Fitting a helical minibinder to a yippee-like protein

The binding site on Protein yippee-like, from Pentapetalae, posed a problem of mixed chemistry. Aromatic and aliphatic side chains, which favor burial, lay among serines and charged residues, which need polar partners when they give up water. A 63-residue minibinder had to accommodate both kinds.

Target sequence: MAGVAGNQPLYICRNCKNPIALRSDLLSKAFIIGAKCSFSKIPFFRGKKGKSGPAYMFSHAMNIIAGQKEDRKLITGAYSVADIYCCNCGEILGWKYLRAYEMQQKSKEGKFIIETAKIAKEY

Starting binder: NEEEEKEMKSVALMVEEYLFQGYEPLEAFRIVVKYYEERDPNSFAYRFAKEAYEYAKEWEEAQ

Backbone model:
């Protein structure tokens, strides 16, 4: 349902315009911090300026390919994840939480983290 | 070390809680930094929260 008011964003891959996620599936804002951290042994602070930053957590994503499953220790806990890529152009978008090994993080299982720099709203 | 990891985790979870409530990222970090500034300004948690805030701020300025 495309509205004349323009309040129904479909998030598309910024590189190739492939549809990736619906606004209705957005669960929360997130932030990935990179580049300059003396404490950055943990991925929360890893990344390069301009490649890390705001992200969205979605309950669903479409038109993506999951990469190889890997264990990843993040500041918030230990997880099994797979990086996710646009199925059309191969641009890396973020990751999918496959399993959370700590009870308090179980709600993240099955959810998708997508960097906002990798997607745009479609009008 | 294990105590520092627990402090980093606590800071990160507090930030996530504010983000889930709808706060913008920099505001969420600012609130958490202020929390530790007022309660425990010599702690590792405070230094960590402050560095995280500064990195987020630098990221936004680079946009």
């Amino acid at each position: 349902m495309a509205g004349v008011a323009g309040n129904q964003p479909l998030y598309i891959c910024r590189n190739c315009k492939n549809p990736i996620a619906l606004r209705s599936d957005l669960l929360s804002k997130a932030f990935i911090i990179g580049a300059k951290c003396s404490f950055s042994k943990i991925p929360f602070f890893r990344g390069k300026k301009g490649k890390s930053g705001p992200a969205y957590m979605f309950s669903h994503a479409m038109n993506i390919i999951a990469g190889q499953k890997e264990d990843r220790k993040l500041i918030t806990g230990a997880y099994s994840v797979a990086d996710i890529y646009c199925c059309n152009c191969g641009e890396i978008l973020g990751w999918k939480y496959l399993r959370a090994y700590e009870m308090q993080q179980k709600s993240k299982e099955g959810k998708f983290i997508i960097e906002t720099a990798k997607i745009a709203k479609e009008y | 070390n294990e105590e520092e990891e627990k402090e980093m985790k606590s800071v990160a979870l507090m930030v996530e809680e504010y983000l889930f409530q709808g706060y913008e990222p920099l505001e969420a970090f600012r609130i958490v930094v202020k929390y530790y500034e007022e309660r425990d300004p010599n702690s590792f948690a405070y230094r960590f929260a402050k560095e995280a805030y500064e990195y987020a701020k630098e990221w936004e300025e680079a946009q």

All structures here were computed, so every effect on binding is a prediction rather than a measurement.

In the starting model, the binder's first helix laid A12 and L13 against target I75 and T76, while its E5, K9 and E16 formed salt bridges with target K73, E102 and K108, respectively. The second and third helices met a group of target phenylalanines, F31, F39 and F45. Each step applied one or two swaps to the baseline, meaning the best design so far, and was judged against it. Swaps always refer to binder residues.

In the first step, A12→V was expected to leave binding about as it was. The alanine in helix 1 had touched target I75, and the larger valine also reached I33 and T76. Elsewhere, binder F44 lost contact with target F39, which may have offset the added packing. The starting design remained the baseline.

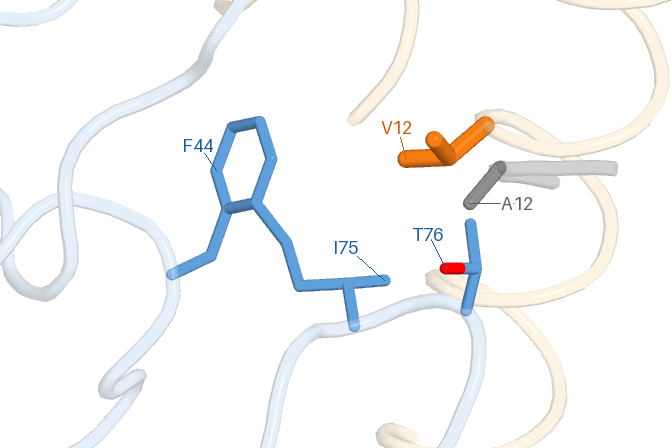
A12→V beside target F44, I75 and T76, with the old side chain gray, the new one orange and target residues blue. The close-ups each come from a single predicted structure, whose polar contacts are dashed; the text counts only contacts that most of the models share.

Following F48→L and E51→K, predicted binding was reduced. In helix 3, the smaller leucine kept target F39 but no longer reached F45, and the lysine gave up both the glutamate's hydrogen bond to target S38 and its contact with F39. Either loss could have mattered, and neither swap was kept.

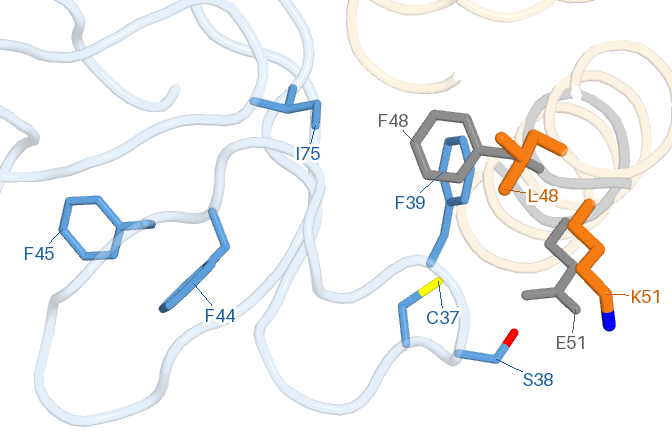
F48→L and E51→K among target C37, S38, F39, F44, F45 and I75.

With F29→Y introduced, the binder's computed affinity held roughly steady. The phenylalanine in helix 2 had rested against target F31 and I33, whereas the tyrosine only grazed them. The binder also shifted, and its E5 lost the salt bridge to target K73. The contacts did not explain why this cost so little. The baseline stayed.

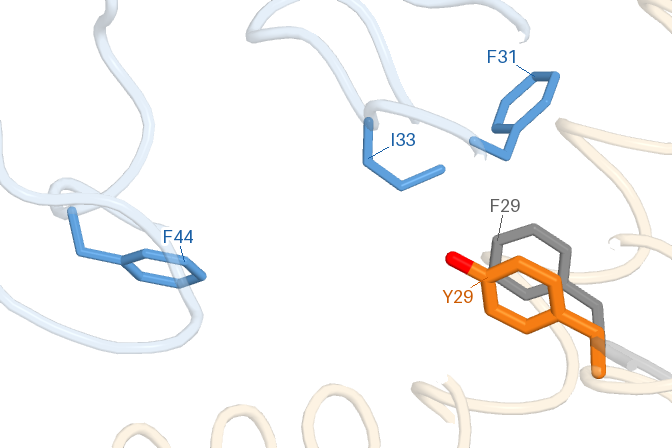
F29→Y near target F31, I33 and F44.

The complex formed with the binder bearing Y55→E was predicted to be tighter than the baseline. The tyrosine in helix 3 had leaned on target F45, while the glutamate hydrogen-bonded to target S52. A carboxylate is a good acceptor for a serine hydroxyl, and the exchange may also have seated the binder better, since its L19 gained contact with target F31 and its G22 made a backbone hydrogen bond to target K29. This variant became the baseline.

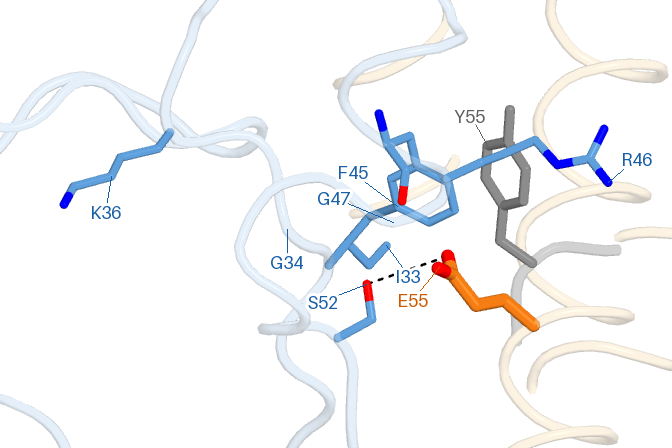
Y55→E with target residues including F45, R46 and S52.

The E16→R variant was modelled as binding far less tightly than the baseline. The glutamate in helix 1 had paired with target K108, and arginine would set one positive charge opposite another. Repulsion was a plausible cause, although the variant could not be placed reliably on the target. The swap was dropped.

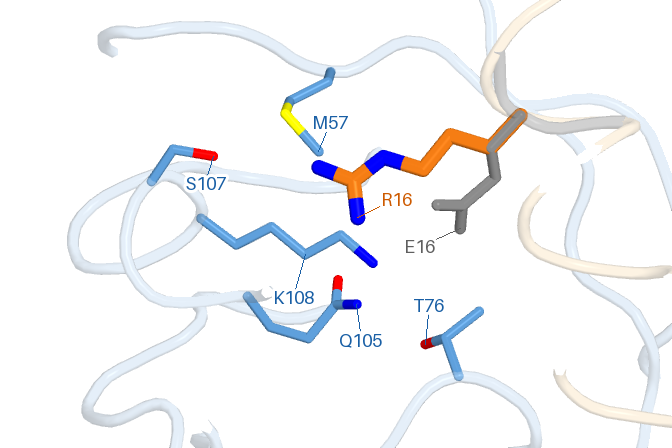
E16→R overlaid on the earlier design's pose, near target T76, Q105 and K108.

With E5→K and E55→P, the modelled association seemed to deteriorate sharply, and no dependable arrangement emerged. The first swap reversed a charge that had paired with target K73. The second removed the hydrogen bond to target S52 and put proline, which cannot donate a backbone hydrogen bond, inside helix 3. Their effects could not be separated, and both were discarded.

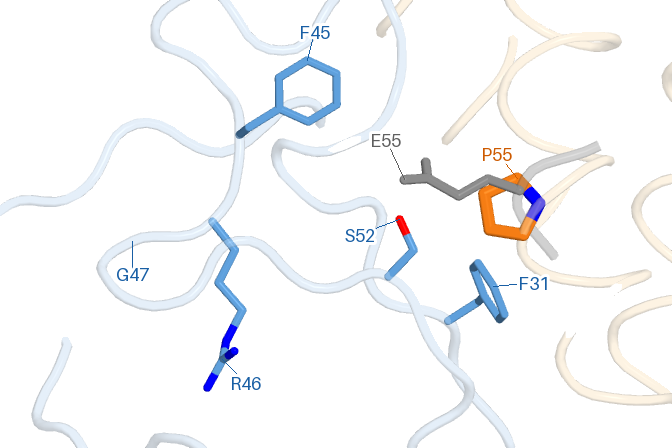
E55→P near target F31, F45, R46, G47 and S52.

A56→G was expected to weaken binding. The alanine's methyl group in helix 3 had sat against target F31, which glycine scarcely reached, and binder L19 lost that ring too. Lost packing and glycine's tendency to loosen helices probably outweighed new contacts with target K29 and S38. Alanine was retained.

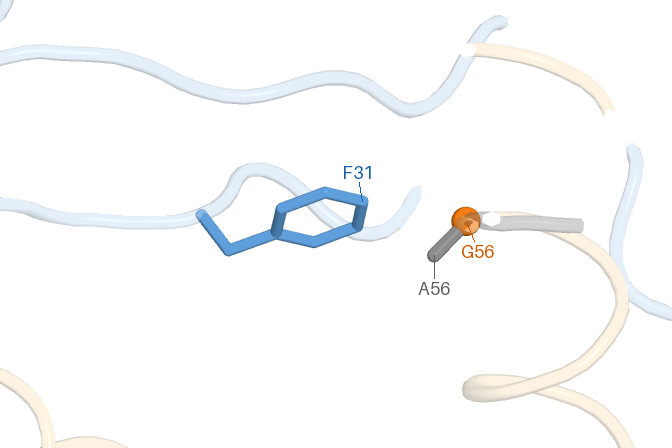
A56→G beside target F31.

Following L19→I, computed binding was essentially unaltered. The leucine in helix 1 had spanned target K29, A30 and F31, but its isomer touched only K29, and binder G22 lost its backbone hydrogen bond. New packing by binder E24 and P25 on target K29, and by binder W59 on target F31, may have compensated. The baseline kept leucine.

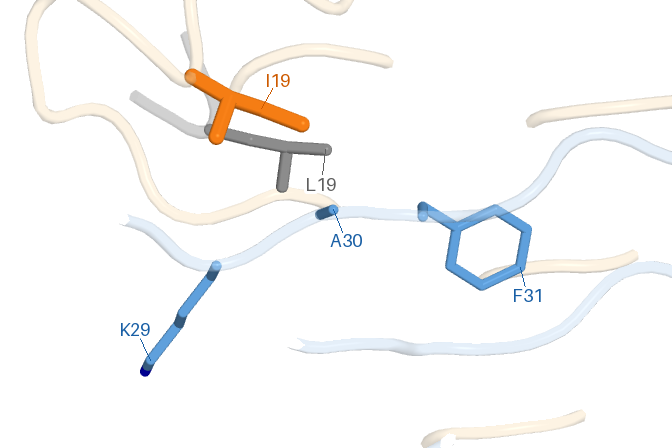
L19→I against target K29, A30 and F31.

With K9→M and A12→V introduced, predicted affinity fell steeply, and the binder's position became uncertain. The lysine in helix 1 had lain against target T76 and formed a salt bridge with E102. Methionine could mimic its long hydrocarbon stem but not its charge. That made it the likelier cause, since valine beside target I75 had been tolerated earlier, albeit on another baseline. The pair was set aside.

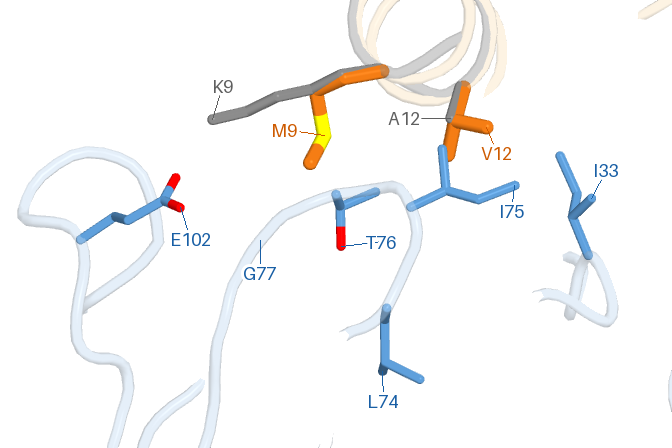
K9→M and A12→V overlaid on the earlier design's pose, near target I75, T76 and E102.

The complex formed with the binder bearing A12→E and P25→E was predicted to be much looser, and its geometry could not be trusted. Both swaps brought charge to nonpolar contacts, since binder A12 had faced target I75 and binder P25, in helix 2, had faced target F31. Stripping water from a carboxylate without offering it a partner is costly, which may have applied at either site. Neither was adopted.

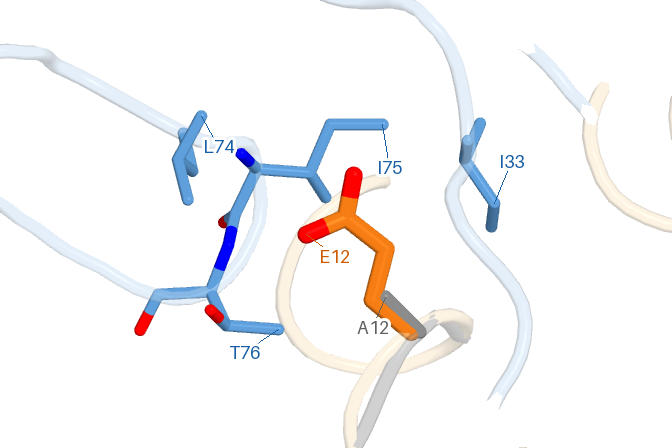
A12→E overlaid on the earlier design's pose, near target I33, L74, I75 and T76.

The A56→K variant was computed to bind far less tightly than the baseline. No reliable placement was found, but a long, charged side chain probably could not fit where a methyl group had met target F31. Together with the glycine result, this suggested a close fit that suited a small nonpolar residue. Alanine again stayed.

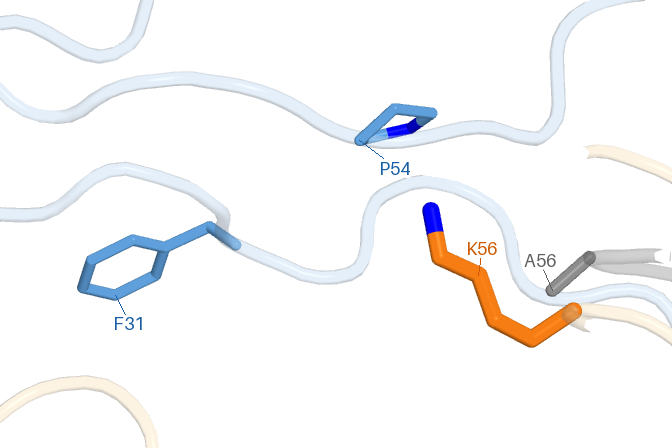
A56→K beside target F31 and P54.

With E16→P, the predicted association seemed to deteriorate greatly, leaving no credible bound structure. Proline removed the salt bridge to target K108 and may also have distorted helix 1. Both replacements tried here had taken away the negative charge, which pointed to that pairing as important. Glutamate was kept.

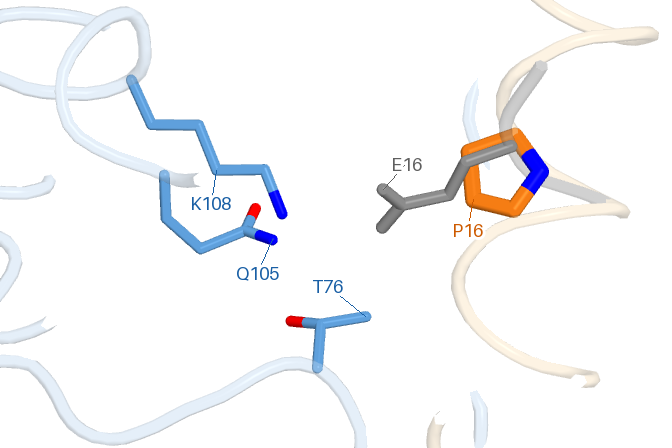
E16→P overlaid on the earlier design's pose, near target T76, Q105 and K108.

A12→V, now tried alone on the baseline carrying E55, was expected to improve binding. Valine kept target I75 and added T76, plausibly filling more space, although binder F48 lost contact with I75. The same swap had been neutral in the starting design, so its value apparently depended on the rest of the interface. The result also implicated K9→M in the earlier paired step, which had used this same baseline. Valine was carried forward.

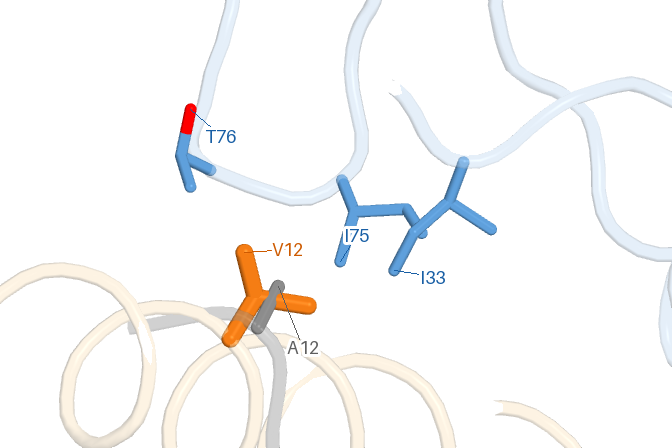
A12→V against target I33, I75 and T76.

Following V15→A and E51→R, modelled binding was enhanced. Binder position 15, in helix 1, had no persistent target contact before or after. Arginine lay against target C37 and F39, as glutamate had, but lacked its hydrogen bond to S38. Binder E55 gained packing on target S52 and lost a hydrogen bond to the backbone of target C37. These changes did not clearly explain the gain, and neither swap could be credited alone. Both entered the baseline.

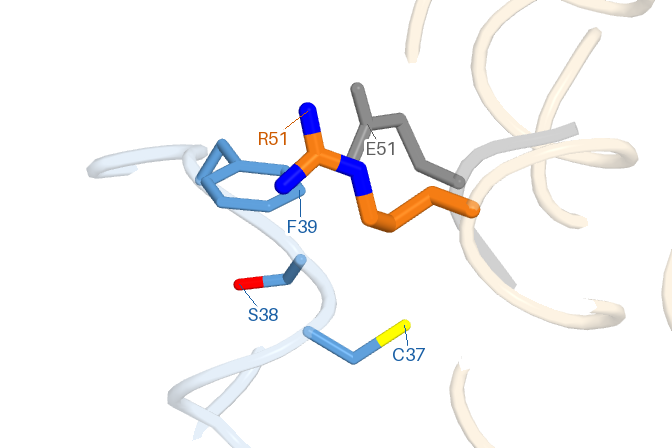
E51→R beside target C37, S38 and F39.

With M8→H introduced, the binder's computed affinity fell sharply. The methionine in helix 1 had only brushed target S40 and I75. Histidine kept just the faint contact with I75, and binder E5 came away from target I42. A stiffer, more polar ring may have suited this spot poorly, but such small contact changes did not account for so large a loss. Methionine stayed.

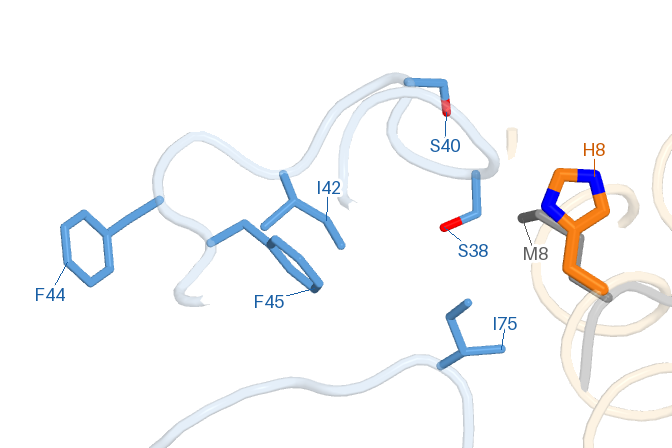
M8→H with target residues including S40, I42 and I75.

The complex formed with the binder bearing L19→V and R51→I was predicted to be far looser than the baseline. Valine kept target K29 but lost A30, while isoleucine traded target C37 and F39 for S38. Binder M8 gained target F39, and binder E5 lost target I42. Both new residues are shorter and branch next to the backbone, which helices tend to disfavor, so either might have contributed. Neither was kept.

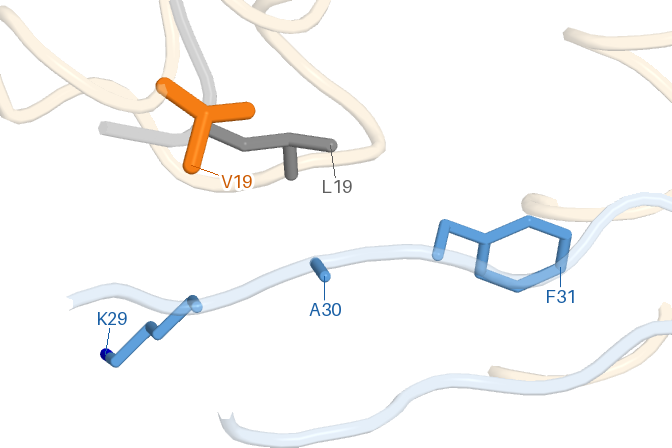
L19→V against target K29, A30 and F31.

The E55→I variant was modelled as binding much less tightly than the baseline. Isoleucine left target C37 and the hydrogen bond to S52, and settled against target F44 and F45, somewhat as the original tyrosine had. Binder L19, G22 and R51 also lost contacts with target A30, K29 and C37, respectively. New hydrophobic packing apparently could not replace the polar contact and the seating that accompanied it. Glutamate was retained.

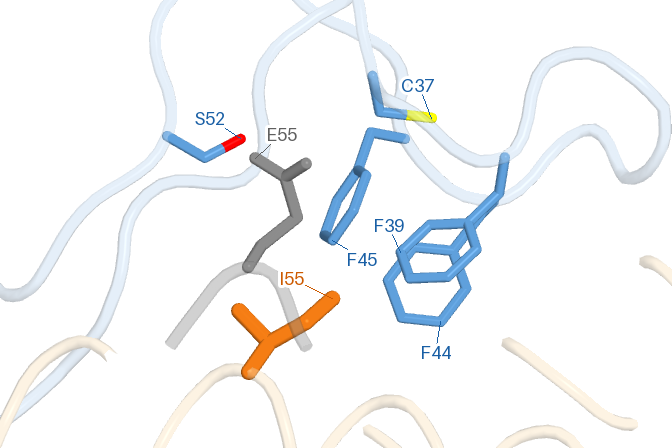
E55→I among target C37, F39, F44, F45 and S52.

The best design overall carried A12→V, V15→A, E51→R and Y55→E. It was predicted to bind far better than the starting binder, and its interface was modelled with confidence.

Final binder: NEEEEKEMKSVVLMAEEYLFQGYEPLEAFRIVVKYYEERDPNSFAYRFAKRAYEEAKEWEEAQ

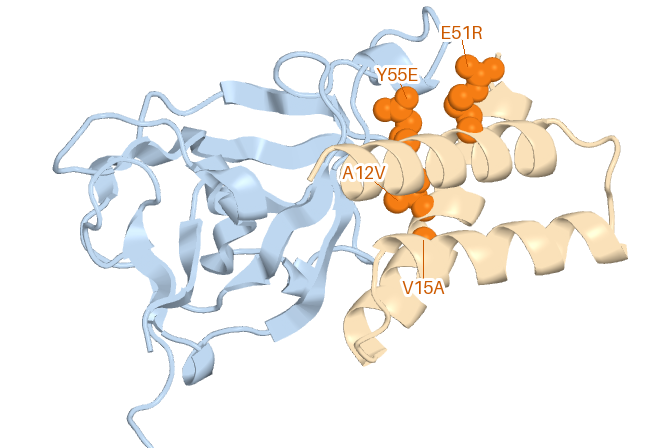
The whole final complex, with the target pale blue, the binder pale orange and side chains that differ from the start as orange spheres.

Taken together, the predictions favored a first helix with nonpolar packing flanked by matched charges. Binder V12 and L13 covered the target's I75 and T76 patch, between a positive K9 facing target E102 and a negative E16 facing target K108. Further along, binder position 19 accepted leucine or isoleucine, while binder F20 and G22 made backbone hydrogen bonds to target S28 and K29, and binder E24 paired with that lysine.

Around target F31, the models favored the binder's nonpolar P25, an aromatic ring at 29 and a small alanine at 56, with binder W59 resting on target P54. At binder position 55 they preferred glutamate, bonded to target S52, over tyrosine or isoleucine. Arginine at binder 51, against target C37 and F39, was supported only in combination with alanine at 15. The predictions argued against removing the binder's charges at 9 and 16, shrinking 56 or putting lysine there, and placing histidine at 8. With less certainty about the cause, they also disfavored proline inside the helices, acids at the nonpolar contacts, and the pairs F48→L with E51→K and L19→V with R51→I.